# Antibody changes against the ribonuclease P protein component

The target was the ribonuclease P protein component from Bacillota.

Target sequence: MKFTVTIKRNHEFQRLYHKGKSAVTPYLALYCRKNRRMENRLGLTVGKKVGGAVTRNRVRRRVREIYRLHEGELRPGYDIVVVARVKAAFATYRQLERSFLSLADKLGLKAREAGEP

Starting antibody Fv, numbered sequentially along each chain: VH: EVQLQESGPSLVKPSQTLSLTCSVTGDRIRRYLQSWIRKFPGNKLEYMGYISYTGDTFYHPSLKSRISITRDTSKNQHYLQLSSVTTEDTATYYCANGFLEYWGEGTLVTVSA VL: DIVLTQSPATLSVTPGDSVSLSCRASQSIDKSLHWYQQKSHESPRLLIKYASQSMSGIPSRFSGSGSGTDFTLSINSVETEDFGMYFCQQGYDRSLTFGGGTKLEIK

A model of the two together, with the target as the first chain:
């Protein structure tokens, strides 16, 4: 990922769950909060209820790839956590992609026409 | 390899607007944050702000009322405007990518009557 | 703003000496501290990112260390081309700040 670093520490995930803006689709939940950095920070959560290790890794890989391919469309300076829901295990790549993009748009993460200050 | 070059007037009168251009070659500006930094006499560096790959801007709070950073992606250029300048704005102005890995050569701008 | 304090302000050395330059942050910035060299009439050159990660093409005699508030740039066996200004810069907050610099000079 070019413009995004990974969220690694559990307390950072918890902060987003408790204090972040959120939205959901049948496949994904998205949490976000402005940060004070130049870059975005991304966490991915795929719980055990999604499936076995192979299934969870496949879902995680697909969501990460969707993020990577669209990260240039996202505004910088946000902490973002994507939570895969149980139905994500049965989603097509296209369904996950549309779900992610609709959530990003709903939460105001997608790039807007530049406001020339 | 990314290369950056600042251009613009070297002398500006007080109360006028300082306008500089950063021309970028070797990569597209839509792939990076584009930053402006200035160095005052006495070797003090000040970060001024950026324009992102999405066109979003950030300005250092001390400059926010006077600064504008814009871009033209078709020309692969970005621009700094600093309004209401005083002699305290005399500095060497640099453009850089958002990771500050690649810097332009810098251009000295003197503000004097 | 996060204040970065560099010391010493000037460091006079003979080529072949080993030196350490200090940078201290007014709050914890984890490892978001970067080191630049600026020689006379040149643009700043990024040497070390994230406290300890050397940039490609930087001589191995340069190394960085630290985390939190206290950071060090080490130059093992200074060469004549190393004289100039050294700045630290924090990237923890997008209101980026620089230290006041350490001048490394001959003698």
């Amino acid at each position: 990922m070019k413009f995004t670093v990974t969220i690694k520490r559990n307390h950072e995930f918890q902060r987003l769950y408790h204090k972040g803006k959120s939205a959901v689709t049948p496949y994904l939940a998205l949490y976000c909060r402005k940060n004070r950095r130049m870059e975005n920070r991304l966490g991915l959560t795929v719980g055990k209820k999604v499936g076995g290790a192979v299934t969870r890794n496949r879902v995680r890989r697909r969501v990460r790839e969707i993020y990577r391919l669209h990260e240039g469309e996202l505004r910088p300076g946000y902490d973002i956590v994507v939570v895969a829901r149980v139905k994500a295990a049965f989603a097509t790549y296209r369904q996950l992609e549309r779900s992610f993009l609709s959530l990003a748009d709903k939460l105001g993460l997608k790039a807007r026409e530049a406001g020339e200050p | 390899e990314v290369q950056l070059q600042e251009s613009g007037p070297s002398l500006v009168k007080p109360s006028q607007t300082l306008s500089l251009t950063c021309s970028v070659t070797g990569d597209r500006i839509r792939r990076y944050l584009q930053s402006w930094i200035r160095k005052f006499p006495g070797n003090k560096l000040e970060y001024m702000g950026y324009i992102s790959y999405t066109g979003d801007t950030f300005y250092h709070p001390s400059l926010k009322s006077r600064i504008s950073i814009t871009r033209d992606t078709s020309k692969n250029q970005h621009y700094l405007q600093l309004s209401s300048v005083t002699t305290e704005d005399t500095a060497t102005y640099y453009c850089a990518n958002g990771f500050l890995e690649y810097w332009g050569e810098g251009t000295l701008v003197t503000v004097s009557a | 703003d996060i204040v970065l304090t560099q010391s010493p302000a000037t460091l006079s050395v003979t080529p072949g000496d080993s030196v350490s330059l200090s940078c201290r942050a007014s709050q914890s910035i984890d490892k978001s501290l970067h080191w630049y060299q600026q020689k006379s009439h040149e643009s700043p050159r990024l040497l070390i990112k994230y406290a300890s990660q050397s940039m490609s093409g930087i001589p191995s005699r340069f190394s960085g260390s630290g985390s939190g508030t206290d950071f060090t740039l080490s130059i093992n066996s200074v060469e004549t081309e190393d004289f100039g200004m050294y700045f630290c810069q924090q990237g923890y907050d997008r209101s980026l700040t620089f230290g006041g610099g350490t001048k490394l000079e001959i003698k």

All structures and binding effects here were computed rather than measured, and they may be mistaken.

## Heavy-chain Leu33→Ser

With heavy-chain Leu33→Ser in CDR-H1, the candidate ranked worse than the starting design. Leucine had rested against the target's Met38, whereas the serine version could not be placed reliably. A small polar group probably offered too little to the nonpolar methionine.

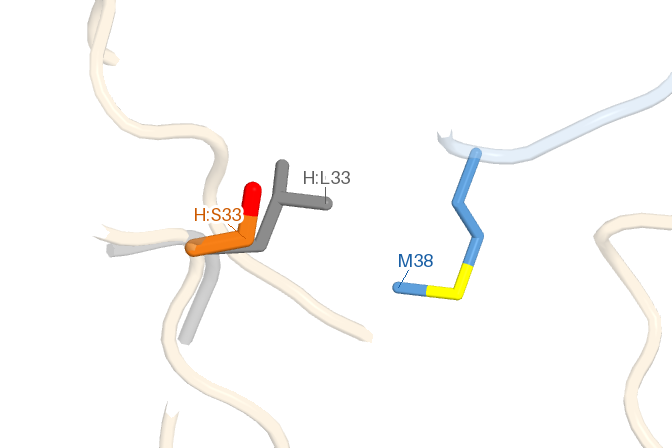
Heavy-chain Leu33→Ser by the target's Met38, with the old side chain gray, the new one orange and target residues blue. Each close-up shows one of several predicted models, with close polar atoms joined by dashes; the text goes by what most predictions agree on, which may be fewer bonds.

## Heavy-chain Thr54→Val

Heavy-chain Thr54→Val in CDR-H2 was predicted to be tolerated. Threonine had touched the target's Ala111, and the similarly shaped valine also reached Glu73 and Arg75. The extra contact brought no clear gain, so threonine stayed.

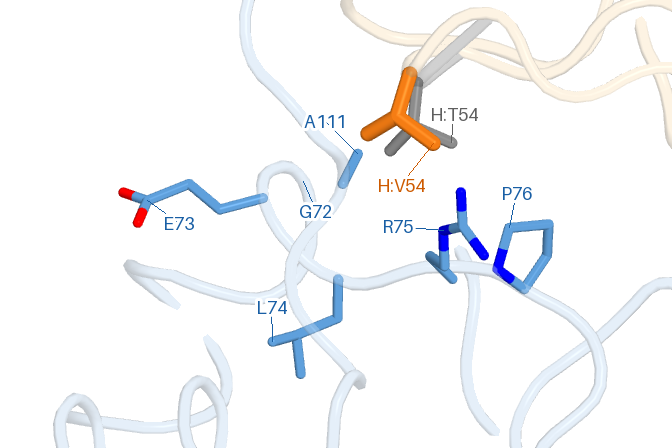
Heavy-chain Thr54→Val with the target's Glu73, Arg75 and Ala111.

## Heavy-chain Asp56's counterpart

Wait

Let me restart this heading correctly.

## Light-chain Asp30→Ser

The ranking hardly moved with light-chain Asp30→Ser in CDR-L1. Aspartate had formed a salt bridge with the target's Arg9, while serine found no lasting partner. That charge pair therefore seemed dispensable, although the change was not kept.

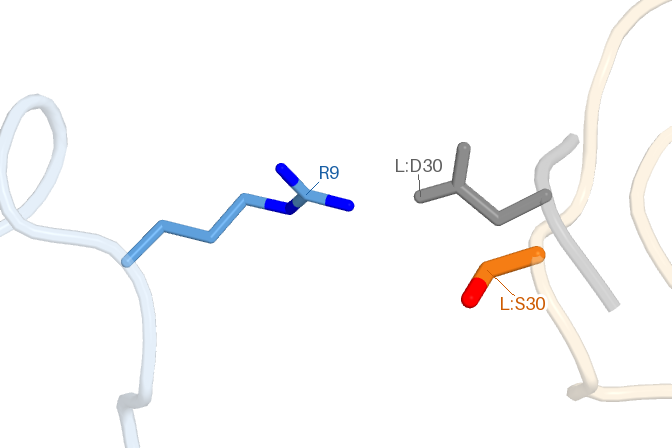
Light-chain Asp30→Ser beside the target's Arg9.

## Heavy-chain Ser52→Met

Heavy-chain Ser52→Met in CDR-H2 was predicted to be damaging. Serine had sat against the target's Pro76, but methionine left the binding pose uncertain. The longer side chain may have lacked room.

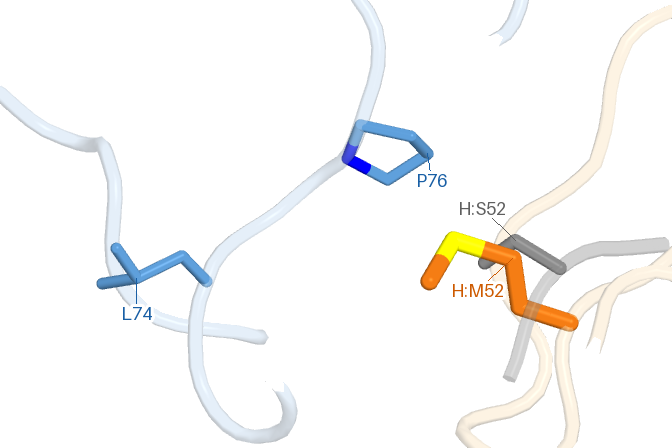
Heavy-chain Ser52→Met, overlaid on the earlier design's pose, near the target's Leu74 and Pro76.

## Heavy-chain Thr57→Ser

Predicted affinity held steady with heavy-chain Thr57→Ser in CDR-H2. Neither residue touched the target consistently, which may explain why losing a methyl group mattered so little.

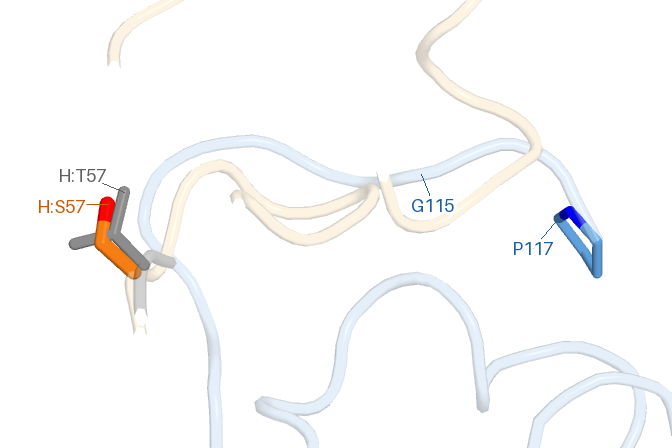
Heavy-chain Thr57→Ser with the target's Gly115 and Pro117.

## Heavy-chain Tyr59→His

Heavy-chain Tyr59→His, also in CDR-H2, ranked about level. Neither ring made a persistent target contact, and small shifts elsewhere brought no net benefit. The starting design remained the best design so far.

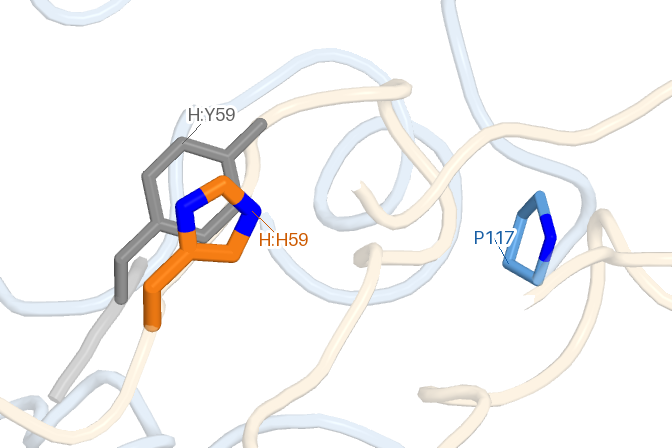
Heavy-chain Tyr59→His with the target's Pro117.

## Light-chain Tyr92→Gln

The modelled interface improved with light-chain Tyr92→Gln in CDR-L3. Tyrosine had lain against the target's Arg37, whereas glutamine formed a hydrogen bond to it. An amide oxygen can accept such a bond from arginine, which plausibly helped in this setting. This candidate became the best design so far.

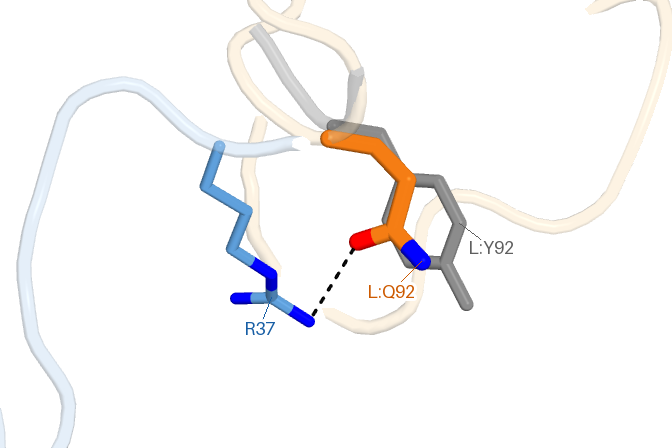
Light-chain Tyr92→Gln beside the target's Arg37.

## Heavy-chain Tyr50→Arg

Heavy-chain Tyr50→Arg in CDR-H2 ranked far worse than the best design so far. The tyrosine ring had pressed against the target's Met38, and no dependable pose emerged with arginine. A positive charge was probably ill suited to this nonpolar contact, especially with the target's Arg36 and Arg37 close by.

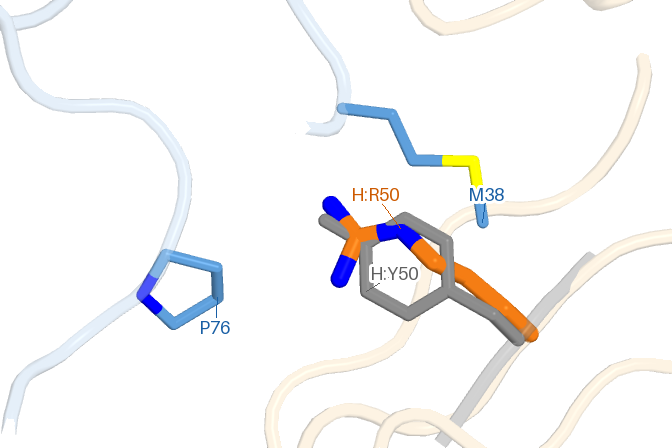
Heavy-chain Tyr50→Arg with the target's Met38 and Pro76.

## Light-chain Tyr50→Met

Predicted affinity fell with light-chain Tyr50→Met in CDR-L2. Tyrosine had both touched the target's Val5 and hydrogen-bonded to Glu39, while methionine maintained neither interaction. Heavy-chain contacts with the target's Lys2 and Phe3 also disappeared. The combination of a ring and a hydroxyl apparently suited this mixed nonpolar and acidic surface.

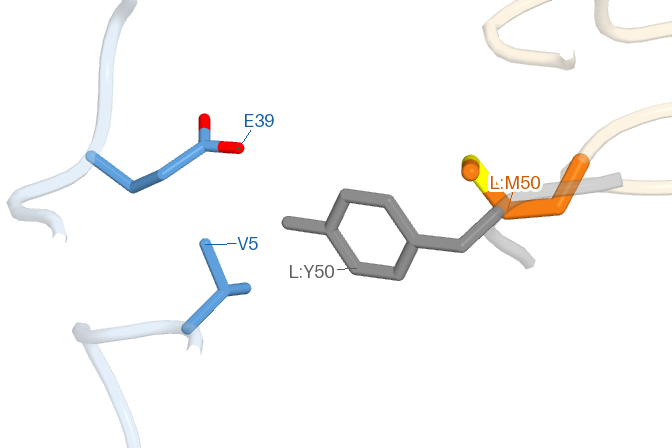
Light-chain Tyr50→Met with the target's Val5 and Glu39.

## Heavy-chain Tyr53→Arg

With heavy-chain Tyr53→Arg in CDR-H2, the modelled interface deteriorated. Tyrosine had contacted the target's Phe3, Gly72 and Pro76. Arginine let go of Pro76 but added hydrogen bonds to the backbone of Glu71 and Leu74. Meanwhile, light-chain Arg94 lost its bonds to the backbone of the target's Asn35 and Arg37. The new polar contacts seemingly did not make up for these losses and the missing ring.

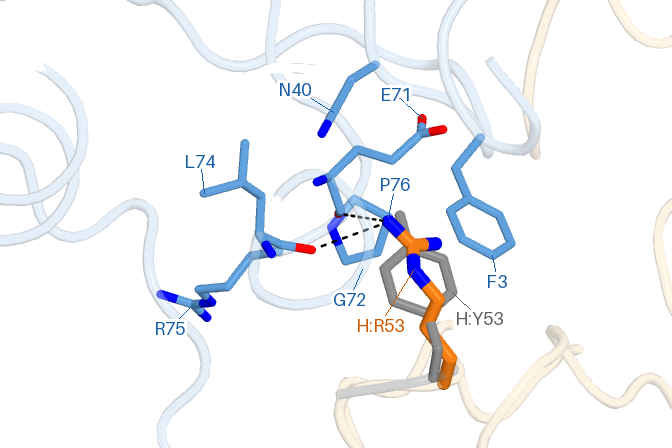
Heavy-chain Tyr53→Arg among the target's Phe3, Glu71, Gly72, Leu74 and Pro76.

## Heavy-chain Leu33→Phe

Heavy-chain Leu33→Phe in CDR-H1 was predicted to be advantageous. Phenylalanine preserved leucine's contact with the target's Met38 and extended to Pro76. Taken with the serine result, this suggested that the position favored a large nonpolar side chain able to span both residues. Phe33 joined light-chain Gln92 in the best design so far.

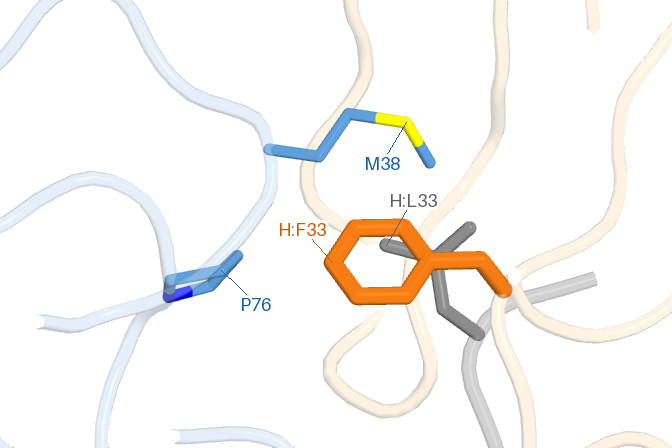
Heavy-chain Leu33→Phe with the target's Met38 and Pro76.

## Heavy-chain Tyr32→Gly

Predicted affinity rose with heavy-chain Tyr32→Gly in CDR-H1. Tyrosine had leaned on the target's Lys2, whereas glycine only grazed Phe3. Heavy-chain Tyr53 traded the target's Pro76 for Pro117, and light-chain Gln92 lost its hydrogen bond to the target's Arg37. These contacts did not clearly explain the gain, although removing the ring may have let the loop settle differently. The change was carried forward.

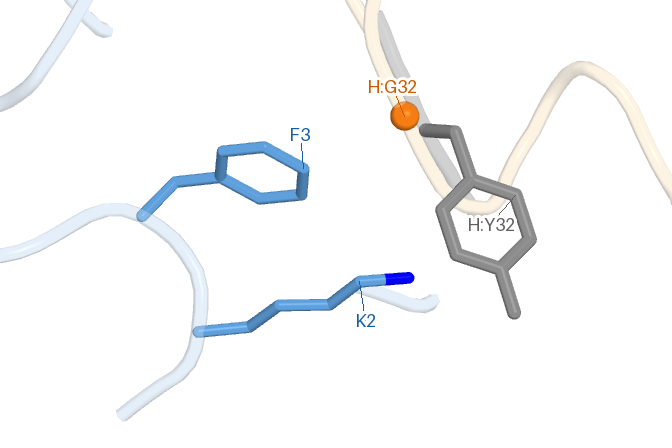
Heavy-chain Tyr32→Gly near the target's Lys2 and Phe3.

## Heavy-chain Ser52→Val

Heavy-chain Ser52→Val in CDR-H2 was predicted to be severely damaging. Valine still touched the target's Pro76, as serine had, and some hydrogen bonds appeared elsewhere. However, heavy-chain Arg30 lost its backbone links to the target's Ala114 and Glu116, and heavy-chain Arg31 lost its link to Lys2. Since methionine had also fared poorly, larger nonpolar groups here probably disturbed the fit of the surrounding loops.

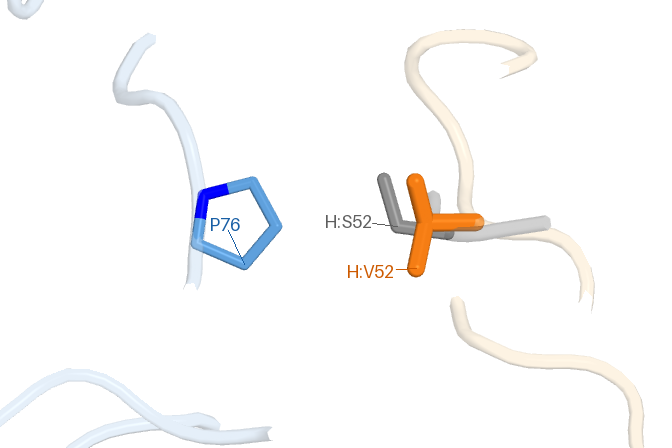
Heavy-chain Ser52→Val beside the target's Pro76.

## Heavy-chain Asp56→Gly

Predicted affinity fell sharply with heavy-chain Asp56→Gly in CDR-H2. Aspartate had nestled against the target's Arg75 and Pro76 and formed a salt bridge with Arg75. Glycine did none of this, and heavy-chain Arg30 also lost its hold on the target's Ala114 and Glu116. Unlike the light-chain Asp30 pairing, this salt bridge appeared to be an anchor, although glycine's flexibility may have added to the damage.

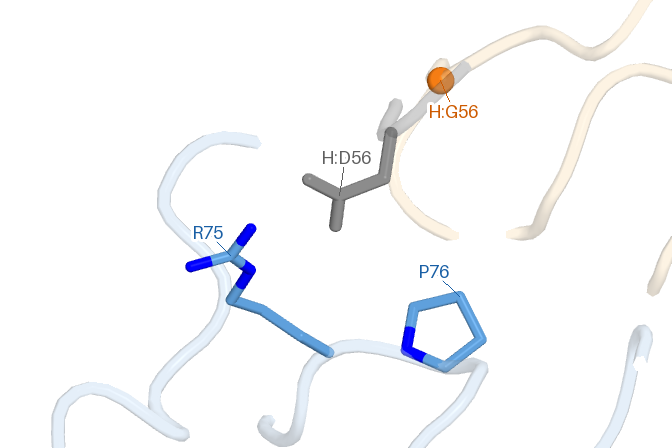
Heavy-chain Asp56→Gly with the target's Arg75 and Pro76.

## Light-chain Gln92→Tyr

The reversal, light-chain Gln92→Tyr in CDR-L3, ranked about the same as the best design so far. Glutamine had by then only brushed the target's Arg36 and Arg37. Tyrosine restored contact with Arg37, while light-chain Asp93 lost a salt bridge to Arg36. Glutamine stayed, but its earlier advantage seemed to depend on the rest of the design.

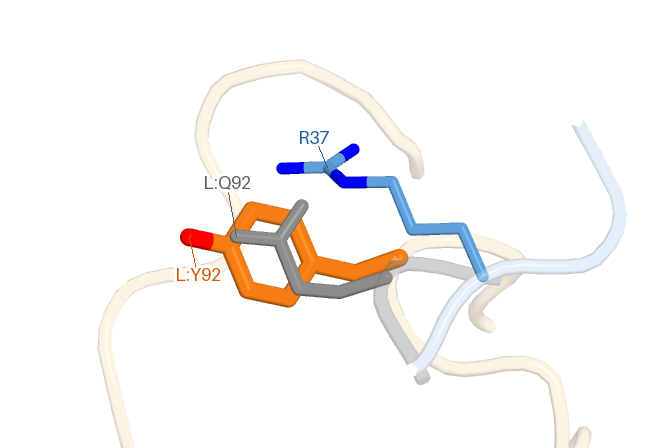
Light-chain Gln92→Tyr beside the target's Arg37.

## Heavy-chain Arg30→Thr

The modelled interface deteriorated with heavy-chain Arg30→Thr in CDR-H1. Arginine had hydrogen-bonded to the backbone of the target's Ala114 and engaged Glu116 through both a salt bridge and a bond between backbones. Threonine scarcely reached Glu116, and heavy-chain Phe33 and Phe99 came away from the target's Phe3. A short, neutral side chain apparently could not secure the target's C-terminal tail.

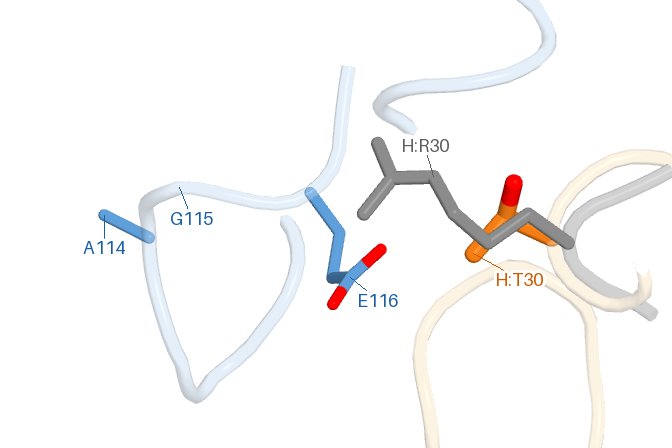
Heavy-chain Arg30→Thr with the target's Ala114, Gly115 and Glu116.

## Heavy-chain Arg30→Ile

Heavy-chain Arg30→Ile ranked worse as well. Arginine's bonds to the target's Ala114 and Glu116 gave way to a faint contact with Glu116, and heavy-chain Tyr53 parted from the target's Gly115 and Pro117. With both a polar and a nonpolar replacement falling short, arginine's reach and charge were probably what counted.

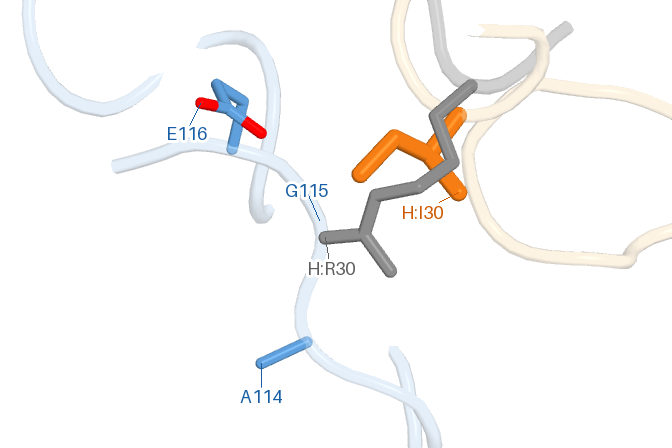
Heavy-chain Arg30→Ile with the target's Ala114, Gly115 and Glu116.

## Heavy-chain Tyr53→Pro

With heavy-chain Tyr53→Pro in CDR-H2, the candidate ranked far worse. Tyrosine had spanned the target's Phe3, Gly72, Gly115 and Pro117, but proline retained only Phe3. Heavy-chain Arg30 also lost its bond to the target's Ala114. As with arginine at this position, the broad aromatic surface was probably missed, and proline may also have strained the loop.

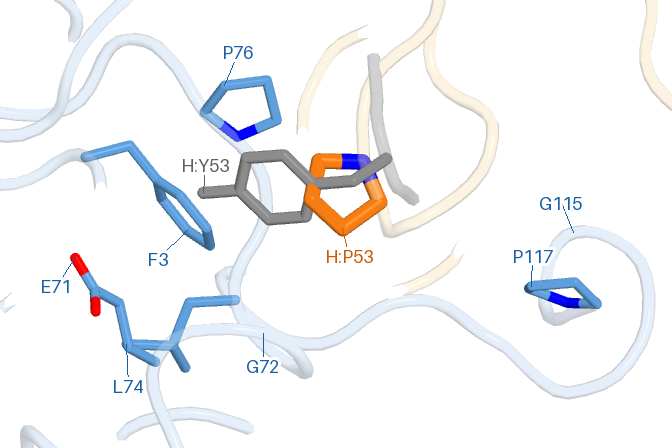
Heavy-chain Tyr53→Pro with the target's Phe3, Gly72, Gly115 and Pro117.

## The final design

The best design overall carried heavy-chain Tyr32→Gly and Leu33→Phe together with light-chain Tyr92→Gln. It ranked far better than the start, and its interface was modelled with confidence.

Final sequences: VH: EVQLQESGPSLVKPSQTLSLTCSVTGDRIRRGFQSWIRKFPGNKLEYMGYISYTGDTFYHPSLKSRISITRDTSKNQHYLQLSSVTTEDTATYYCANGFLEYWGEGTLVTVSA VL: DIVLTQSPATLSVTPGDSVSLSCRASQSIDKSLHWYQQKSHESPRLLIKYASQSMSGIPSRFSGSGSGTDFTLSINSVETEDFGMYFCQQGQDRSLTFGGGTKLEIK

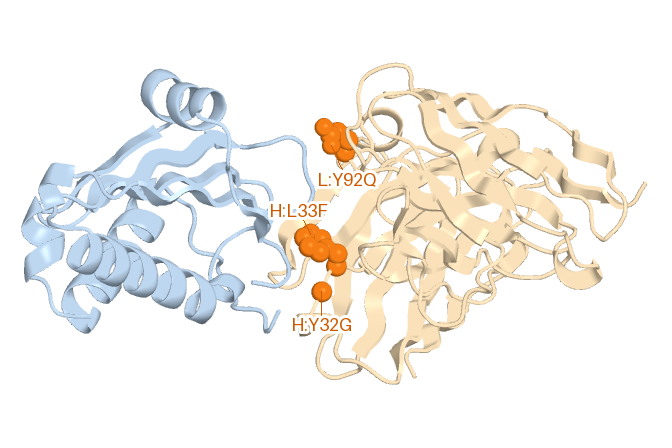
The whole final complex, with the target pale blue, the antibody pale orange and side chains that differ from the start as orange spheres.

## What the predictions favor against this target

The predictions favored aromatic side chains against the target's Phe3, Met38 and Pro76. Heavy-chain Phe33 reached all of these, heavy-chain Tyr50 covered Met38, and heavy-chain Tyr53 linked Phe3 to the target's tail. Tyrosine was also preferred over methionine at light-chain position 50. Beside these rings, small residues did best: serine at heavy-chain position 52 and glycine at 32.

Complementary charges were favored at heavy-chain Asp56, facing the target's Arg75, and heavy-chain Arg30, facing Glu116. Light-chain Arg94 bound the backbone of the target's Asn35 to Arg37, but its importance was never tested. Light-chain position 92 ultimately accepted glutamine or tyrosine, and the changes tried at light-chain 30 and heavy-chain 54, 57 and 59 made little difference.

On the heavy chain, the predictions argued against serine at 33, arginine at 50 or 53, proline at 53, larger nonpolar residues at 52, and removal of the charged side chains at 30 and 56.